Nanobody variants against a DUF2383 domain-containing protein

The target was a DUF2383 domain-containing protein from Bacillota, and the sequence used may represent a single domain of it. The binding site lay across two helical stretches and the loop leading out of the first. All structures and binding outcomes here were computed predictions, and experiments might show something different.

Target sequence: MQEIEILNHIHQNADMARDSLNHILDLSHSADFTQAVQSQIKEYQGACDLSEQMLEARGEKSENARMMPKMMADITSWMRALKDPTDSQLAEMVIEGSTMGITKLTRQIHDYTGDDKEVLSFAKDQVKREQDNIEKMKTFL

Starting nanobody: QLQLVESGGGLVQAGGSMRLSCAASRNIANLNVGWHRQAPGKQRELVAKISPGIIYYADSVKGRFTISRDNTKNTVYLQMNSLKVEDTAVYYCAAWDRKTAETYWGQGTQVTVSS

Here is the predicted structure of the unmutated complex.
Amino acid sequence: MQEIEILNHIHQNADMARDSLNHILDLSHSADFTQAVQSQIKEYQGACDLSEQMLEARGEKSENARMMPKMMADITSWMRALKDPTDSQLAEMVIEGSTMGITKLTRQIHDYTGDDKEVLSFAKDQVKREQDNIEKMKTFL
Amino acid sequence: QLQLVESGGGLVQAGGSMRLSCAASRNIANLNVGWHRQAPGKQRELVAKISPGIIYYADSVKGRFTISRDNTKNTVYLQMNSLKVEDTAVYYCAAWDRKTAETYWGQGTQVTVSS
Repeated sequence: MQEIEILNHIHQNADMARDSLNHILDLSHSADFTQAVQSQIKEYQGACDLSEQMLEARGEKSENARMMPKMMADITSWMRALKDPTDSQLAEMVIEGSTMGITKLTRQIHDYTGDDKEVLSFAKDQVKREQDNIEKMKTFL
Repeated sequence: QLQLVESGGGLVQAGGSMRLSCAASRNIANLNVGWHRQAPGKQRELVAKISPGIIYYADSVKGRFTISRDNTKNTVYLQMNSLKVEDTAVYYCAAWDRKTAETYWGQGTQVTVSS
């Protein structure tokens, strides 16, 4: 049960992050920032794929992002309401999202009482990836 | 999956104009499409980008270059006016596909601006 909750959280976070970063990519200005956003999208695509595979191996189905409409609509509307946000403002948004992702997943790792080493290792790798993503985005502030 | 072919490059005198074309093998209406350039010994830089409802220009080309898209021809254009010697580079078309999370690149077209 905890394993399935962790895998679903990783999948849903990665799916939402991928969609949000595609909108950020449309607004990005410099080549370096654009490349950093593209690299993070690829990482989240990988997290979606692997979490889906691990859920399927455990007899479960991943939940698609189409079931998170209001929260995504609010975020997308806010991004588009900004008049020509700078790469620095966009980087700040990415850092805020990554920090939220780290906070929730770190709590799940800390609370984990099972023995599924594969799921635990995957979750820890995602926290490290989010930390690395934050450090990269700080360079554009 | 997506093929991009640049054309329209060549030799031009400083102050002149040139139009580059990027023909795509399939529909590009919802793609993020950009023009990049790379001068010898320099890093590739984004020059202009077009996506649904958004156009971006690098500071070095604002007011001189115009990006546009013709979705009926699956083609993106870069109109370059008031060309400078510093604009000399290989120009590449690139498209980001949200489905594959990949960037697709053309082979490039040479633009040479002589004084």

Residues were numbered sequentially along each chain, without an antibody numbering scheme. At the start, the binder's CDR1 reached target Asp26, and its CDR2 lay along target Leu25 to His29. CDR3 met target Asn22, Leu25 and Asp26 on one helical stretch and Gln38, Ile41 and Lys42 on the other. Each step altered the current lead, meaning the best binder up to that point.

The first step changed tyrosine 56 to leucine in CDR2, which was predicted to benefit binding. The tyrosine had rested against target His29, whereas the leucine lay against target Leu27, and binder framework residue Leu46 picked up His29. A smaller aliphatic side chain may have fitted better where the helix met the loop. This variant became the current lead.

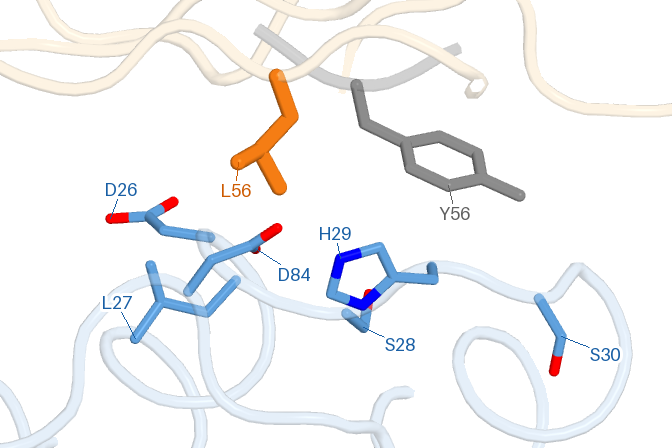
Tyrosine 56 to leucine, with the old side chain in gray, the new one in orange, and target residues including Leu27 and His29 in blue. Only one of the repeated predictions is pictured each time, with dashes for its possible hydrogen bonds; only those that persist from model to model count as bonds in the text.

Carrying serine 51 to threonine in CDR2, the binder was expected to attach less firmly. The serine had only grazed target Asp26, and the threonine pressed against it. The added methyl group was perhaps a poor neighbor for a charged carboxylate, and the lead kept its serine.

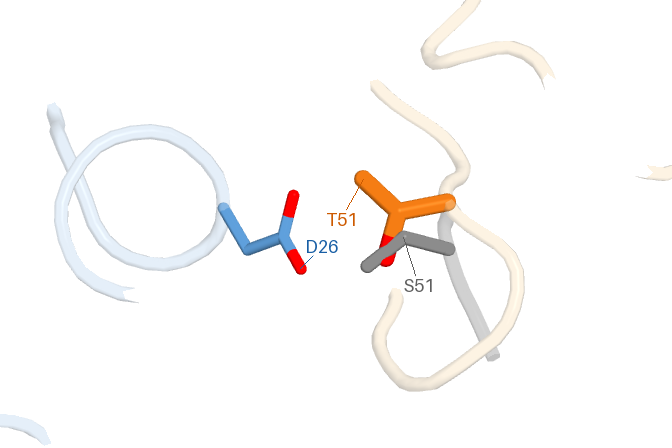
Serine 51 to threonine, beside target Asp26.

With arginine 98 to lysine in CDR3, the binder ranked alongside the current lead in predicted binding. Both side chains leaned on target Asn22. The lysine also formed a salt bridge with target Asp26, which the arginine had made in the starting model but lacked in this lead. The two cations appeared interchangeable, and arginine stayed.

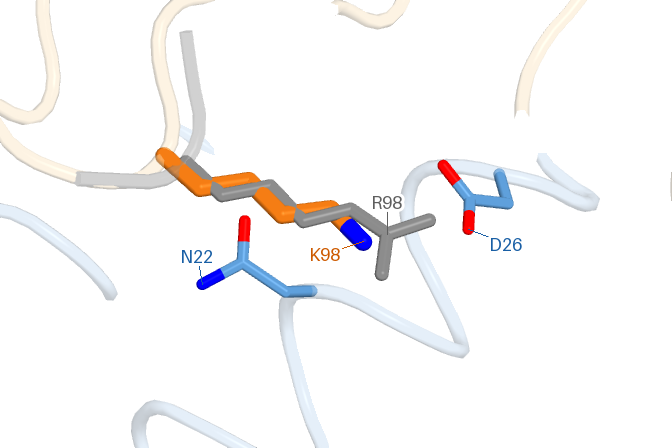
Arginine 98 to lysine, with target Asn22 and Asp26.

Isoleucine 54 to tyrosine, in CDR2, amounted to a neutral change in the predictions. The isoleucine had touched target Asp26 and Leu27, while the tyrosine kept only Leu27. Binder Leu46 also lost target His29, and binder Lys49 lost a hydrogen bond to target Ser28. The contacts did not explain why these losses cost so little. The substitution was not kept.

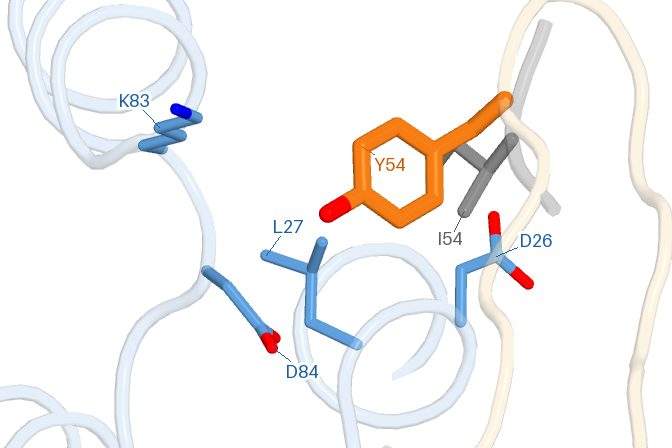
Isoleucine 54 to tyrosine, with target Asp26, Leu27, Lys83 and Asp84.

On changing leucine 56 to valine, modelled binding improved. The leucine had contacted target Leu27 alone, but the valine met both Leu27 and His29. Its compact, branched shape probably let it settle between the hydrocarbon side chain and the histidine ring. The Val56 variant became the current lead.

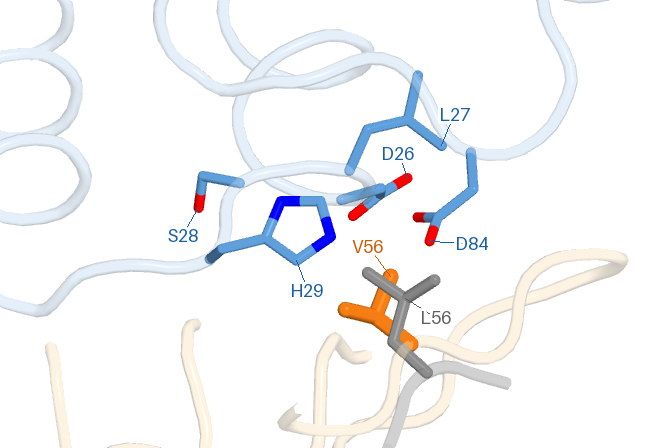
Leucine 56 to valine, with target Asp26 through His29 and Asp84.

The variant with asparagine 32 to lysine, in CDR1, was predicted to underperform the current lead by a wide margin. The asparagine had hydrogen-bonded to target Asp26. Although lysine could in principle pair with that acid, the variant could not be placed reliably on the target. A long, charged side chain may have been hard to accommodate here, and it was dropped.

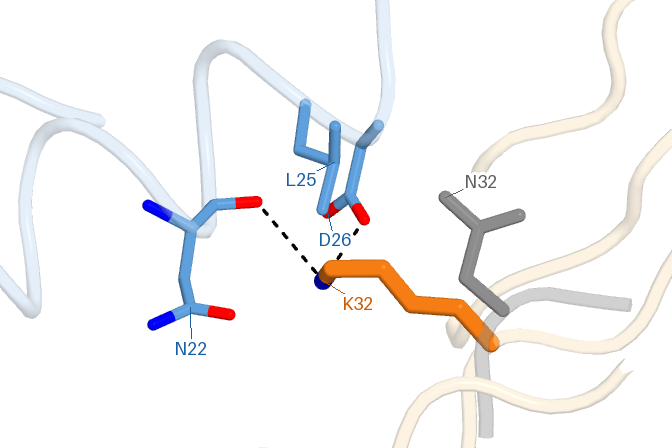
Asparagine 32 to lysine, with target Asn22, Leu25 and Asp26.

Serine 51 to arginine was detrimental to computed binding. Where the serine had scarcely reached target Asp26, the arginine lay against it and formed a salt bridge, but binder Arg98 lost its own bridge to the same residue. The two arginines seemed to compete for one carboxylate, so that the new pairing merely displaced the old. Serine was retained.

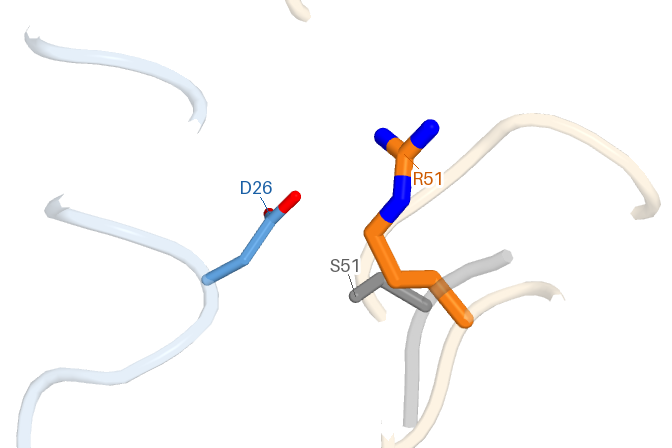
Serine 51 to arginine, next to target Asp26.

With valine 56 to glycine, the binder was expected to hold the target far less firmly. Glycine had no side chain to replace the valine's contacts with target Leu27 and His29, and no trustworthy bound arrangement emerged. Lost nonpolar packing and a more flexible backbone were both plausible causes. Valine remained in the lead.

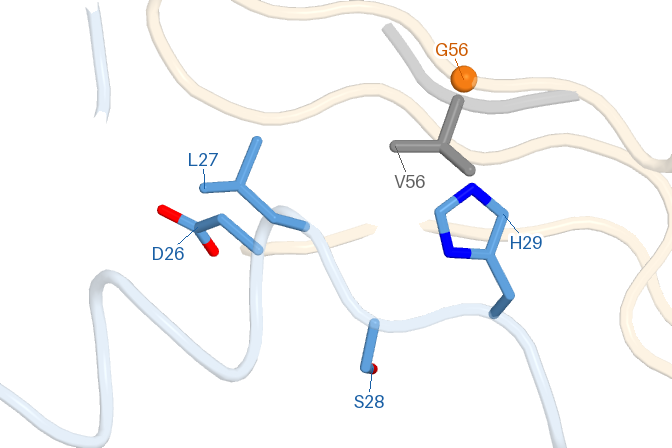
Valine 56 to glycine, laid onto the earlier design's pose, with target Asp26 through His29.

Changing arginine 98 to phenylalanine put the binder below the current lead in predicted binding. The arginine had rested on target Asn22 and paired with target Asp26, whereas the ring only brushed Asn22 and could form no salt bridge. Aromatic bulk apparently could not stand in for a flexible, positively charged side chain, and the variant was set aside.

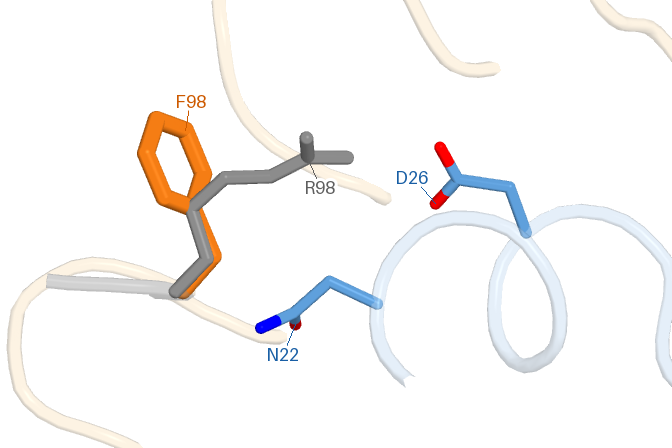
Arginine 98 to phenylalanine, with target Asn22 and Asp26.

Tryptophan 96 to leucine, in CDR3, was a predicted setback. The indole had spanned both helical stretches, hydrogen-bonding to target Asn22 and covering Leu25, Gln38 and Ile41, while the leucine reached only Leu25. Binder Ala101 gained contacts with target Ile41 and Lys42 and a backbone hydrogen bond to Gln38, but binder Arg98 came away from target Asn22. The small alanine presumably could not make up for the missing ring, and tryptophan stayed.

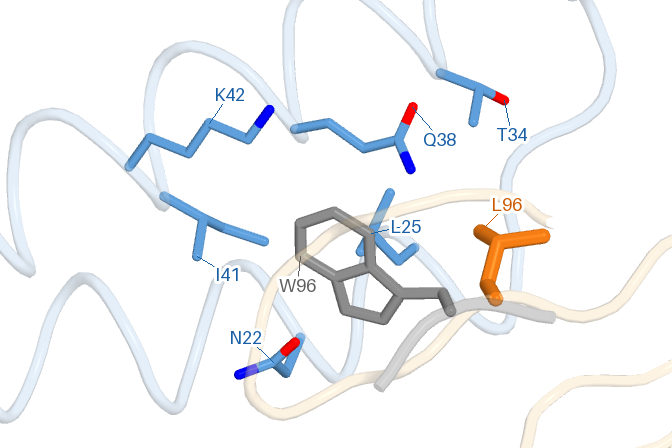
Tryptophan 96 to leucine, with target residues including Asn22, Leu25, Gln38 and Ile41.

When the next step changed valine 56 to asparagine, modelled binding suffered. Packing against target Leu27 and His29 gave way to hydrogen bonds with the backbone of target Asp26 and Ser28. Binder Lys62 also lost its salt bridge to target Asp84, and binder Thr103 its hydrogen bond to target Gln38. Nonpolar contact seemed worth more here than polar bonds that had to compete with water. The lead was unchanged.

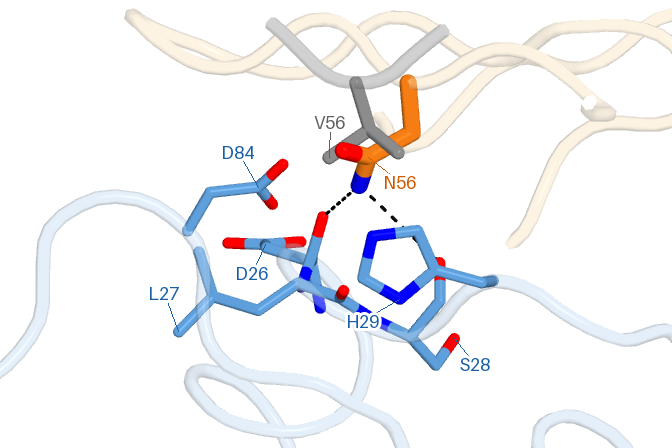
Valine 56 to asparagine, with target Asp26 through His29 and Asp84.

A variant combining asparagine 32 to isoleucine with arginine 98 to lysine outperformed the current lead in predicted binding. Ile32 traded a hydrogen bond to target Asp26 for packing against Leu25 and Asp26. Lys98 preserved the arginine's contact with target Asn22 and its bridge to Asp26, and added a backbone hydrogen bond to Asn22. Binder Lys49, Ile54 and Thr103 lost contacts with target Asp26, Leu27 and Gln38, respectively.

Nonpolar cover for target Leu25 may have helped, given that the lysine alone had been neutral earlier. That comparison used a different lead, however, and Ile32 was never tried alone, so the gain belonged to the pair. Both substitutions were carried forward.

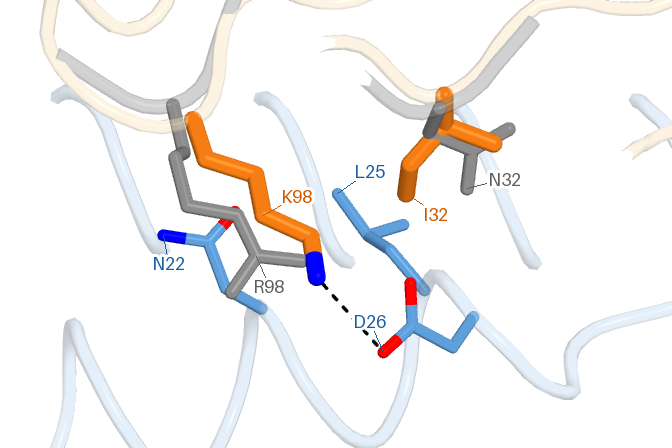
Asparagine 32 to isoleucine and arginine 98 to lysine, with target Asn22, Leu25 and Asp26.

For computed binding, isoleucine 54 to threonine was neutral. The smaller, more polar threonine sat against target Asp26 as the isoleucine had. Together with the tyrosine result, this suggested a position tolerant of changes in size and polarity. The lead kept isoleucine.

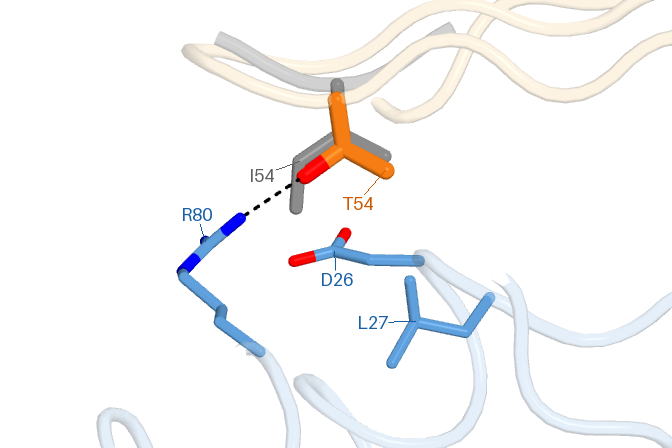
Isoleucine 54 to threonine, with target Asp26, Leu27 and Arg80.

Carrying lysine 98 to serine, the binder was predicted to attach much less firmly. The serine still touched target Asn22, but the backbone hydrogen bond to it and the salt bridge to target Asp26 were gone, although binder Ile54 regained target Leu27. As with phenylalanine, losing the positive charge was a likely cause. Lysine was retained.

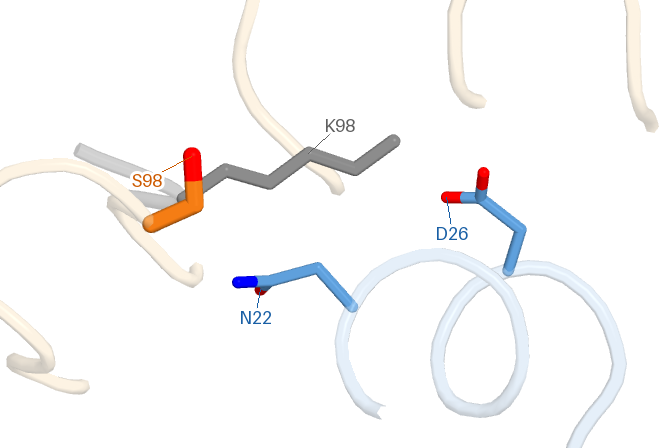
Lysine 98 to serine, with target Asn22 and Asp26.

With tyrosine 57 to glutamine in CDR2 and lysine 98 to arginine together, the binder ranked below the current lead in the predictions. The tyrosine had made glancing contact with target His29, and the glutamine found no lasting partner. Arg98 kept the Asn22 packing and Asp26 salt bridge and hydrogen-bonded to the backbone of target Asn22, while binder Ile54 and Thr103 regained target Leu27 and Gln38, respectively. These contacts did not account for the decline, and neither substitution could be blamed alone. Neither was kept.

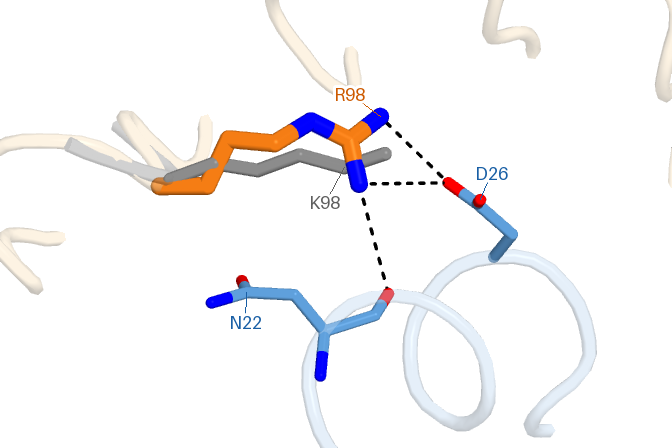
Lysine 98 to arginine, with target Asn22 and Asp26.

Tryptophan 96 to isoleucine with alanine 101 to tryptophan, both in CDR3, came out as a neutral change in modelled binding. Ile96 held on to target Leu25 and Gln38 but gave up Ile41 and the hydrogen bond to Asn22. Where the alanine had only skimmed target Ile41 and Lys42, Trp101 lay against both, along with Arg18, Asn22 and Gln45. It also hydrogen-bonded to Asn22 and, through its backbone, to Gln38. Binder Ile54 gained contact with target Leu27, binder Glu102 a salt bridge to target Lys42, and binder Thr103 a hydrogen bond to target Gln38. The new indole may have taken over the old one's role, but the broader contact brought no predicted advantage, and the lead stood.

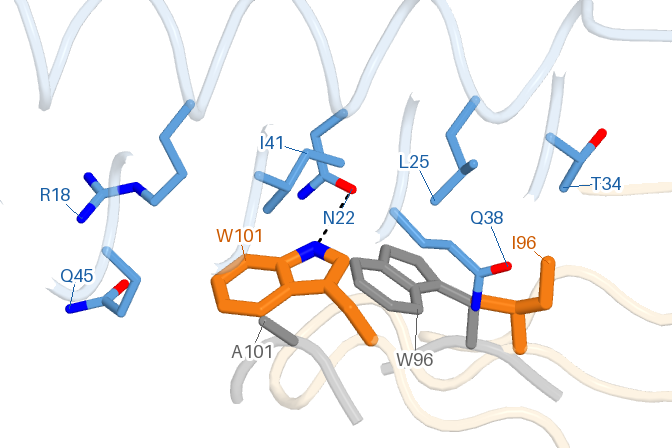
Tryptophan 96 to isoleucine and alanine 101 to tryptophan, with target residues including Arg18, Asn22, Leu25, Gln38, Ile41 and Gln45.

The best design overall differed from the start by asparagine 32 to isoleucine, tyrosine 56 to valine and arginine 98 to lysine. It ranked far above the start in predicted binding, and its interface was modelled with confidence.

Final nanobody: QLQLVESGGGLVQAGGSMRLSCAASRNIANLIVGWHRQAPGKQRELVAKISPGIIVYADSVKGRFTISRDNTKNTVYLQMNSLKVEDTAVYYCAAWDKKTAETYWGQGTQVTVSS

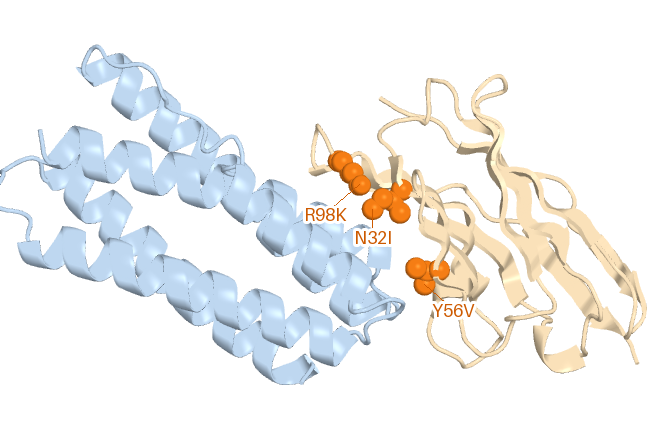
The whole final complex, with the target in pale blue, the binder in pale orange, and side chains that differ from the start as orange spheres.

Against this target, the predictions favored a compact nonpolar side chain at binder position 56, with valine the best tried, to meet target Leu27 and His29. They favored lysine or arginine at 98 to pair with target Asp26, and a CDR3 tryptophan reaching target Asn22 and Ile41, either at 96 or at 101 alongside Ile96. Isoleucine at 32, against target Leu25, did well in company with Lys98. The final interface also drew on binder residues that were never varied: Lys49 hydrogen-bonded to target Leu25 and Ser28, Leu46 rested on target His29, and Lys62 paired with target Asp84. Binder position 54 was permissive, while 51 did best as a small serine, which in the final model hydrogen-bonded to target Asp26. The predictions disfavored lysine at 32, larger residues at 51, glycine or asparagine at 56, uncharged residues at 98, and removing Trp96 without another large ring to cover its part of the target.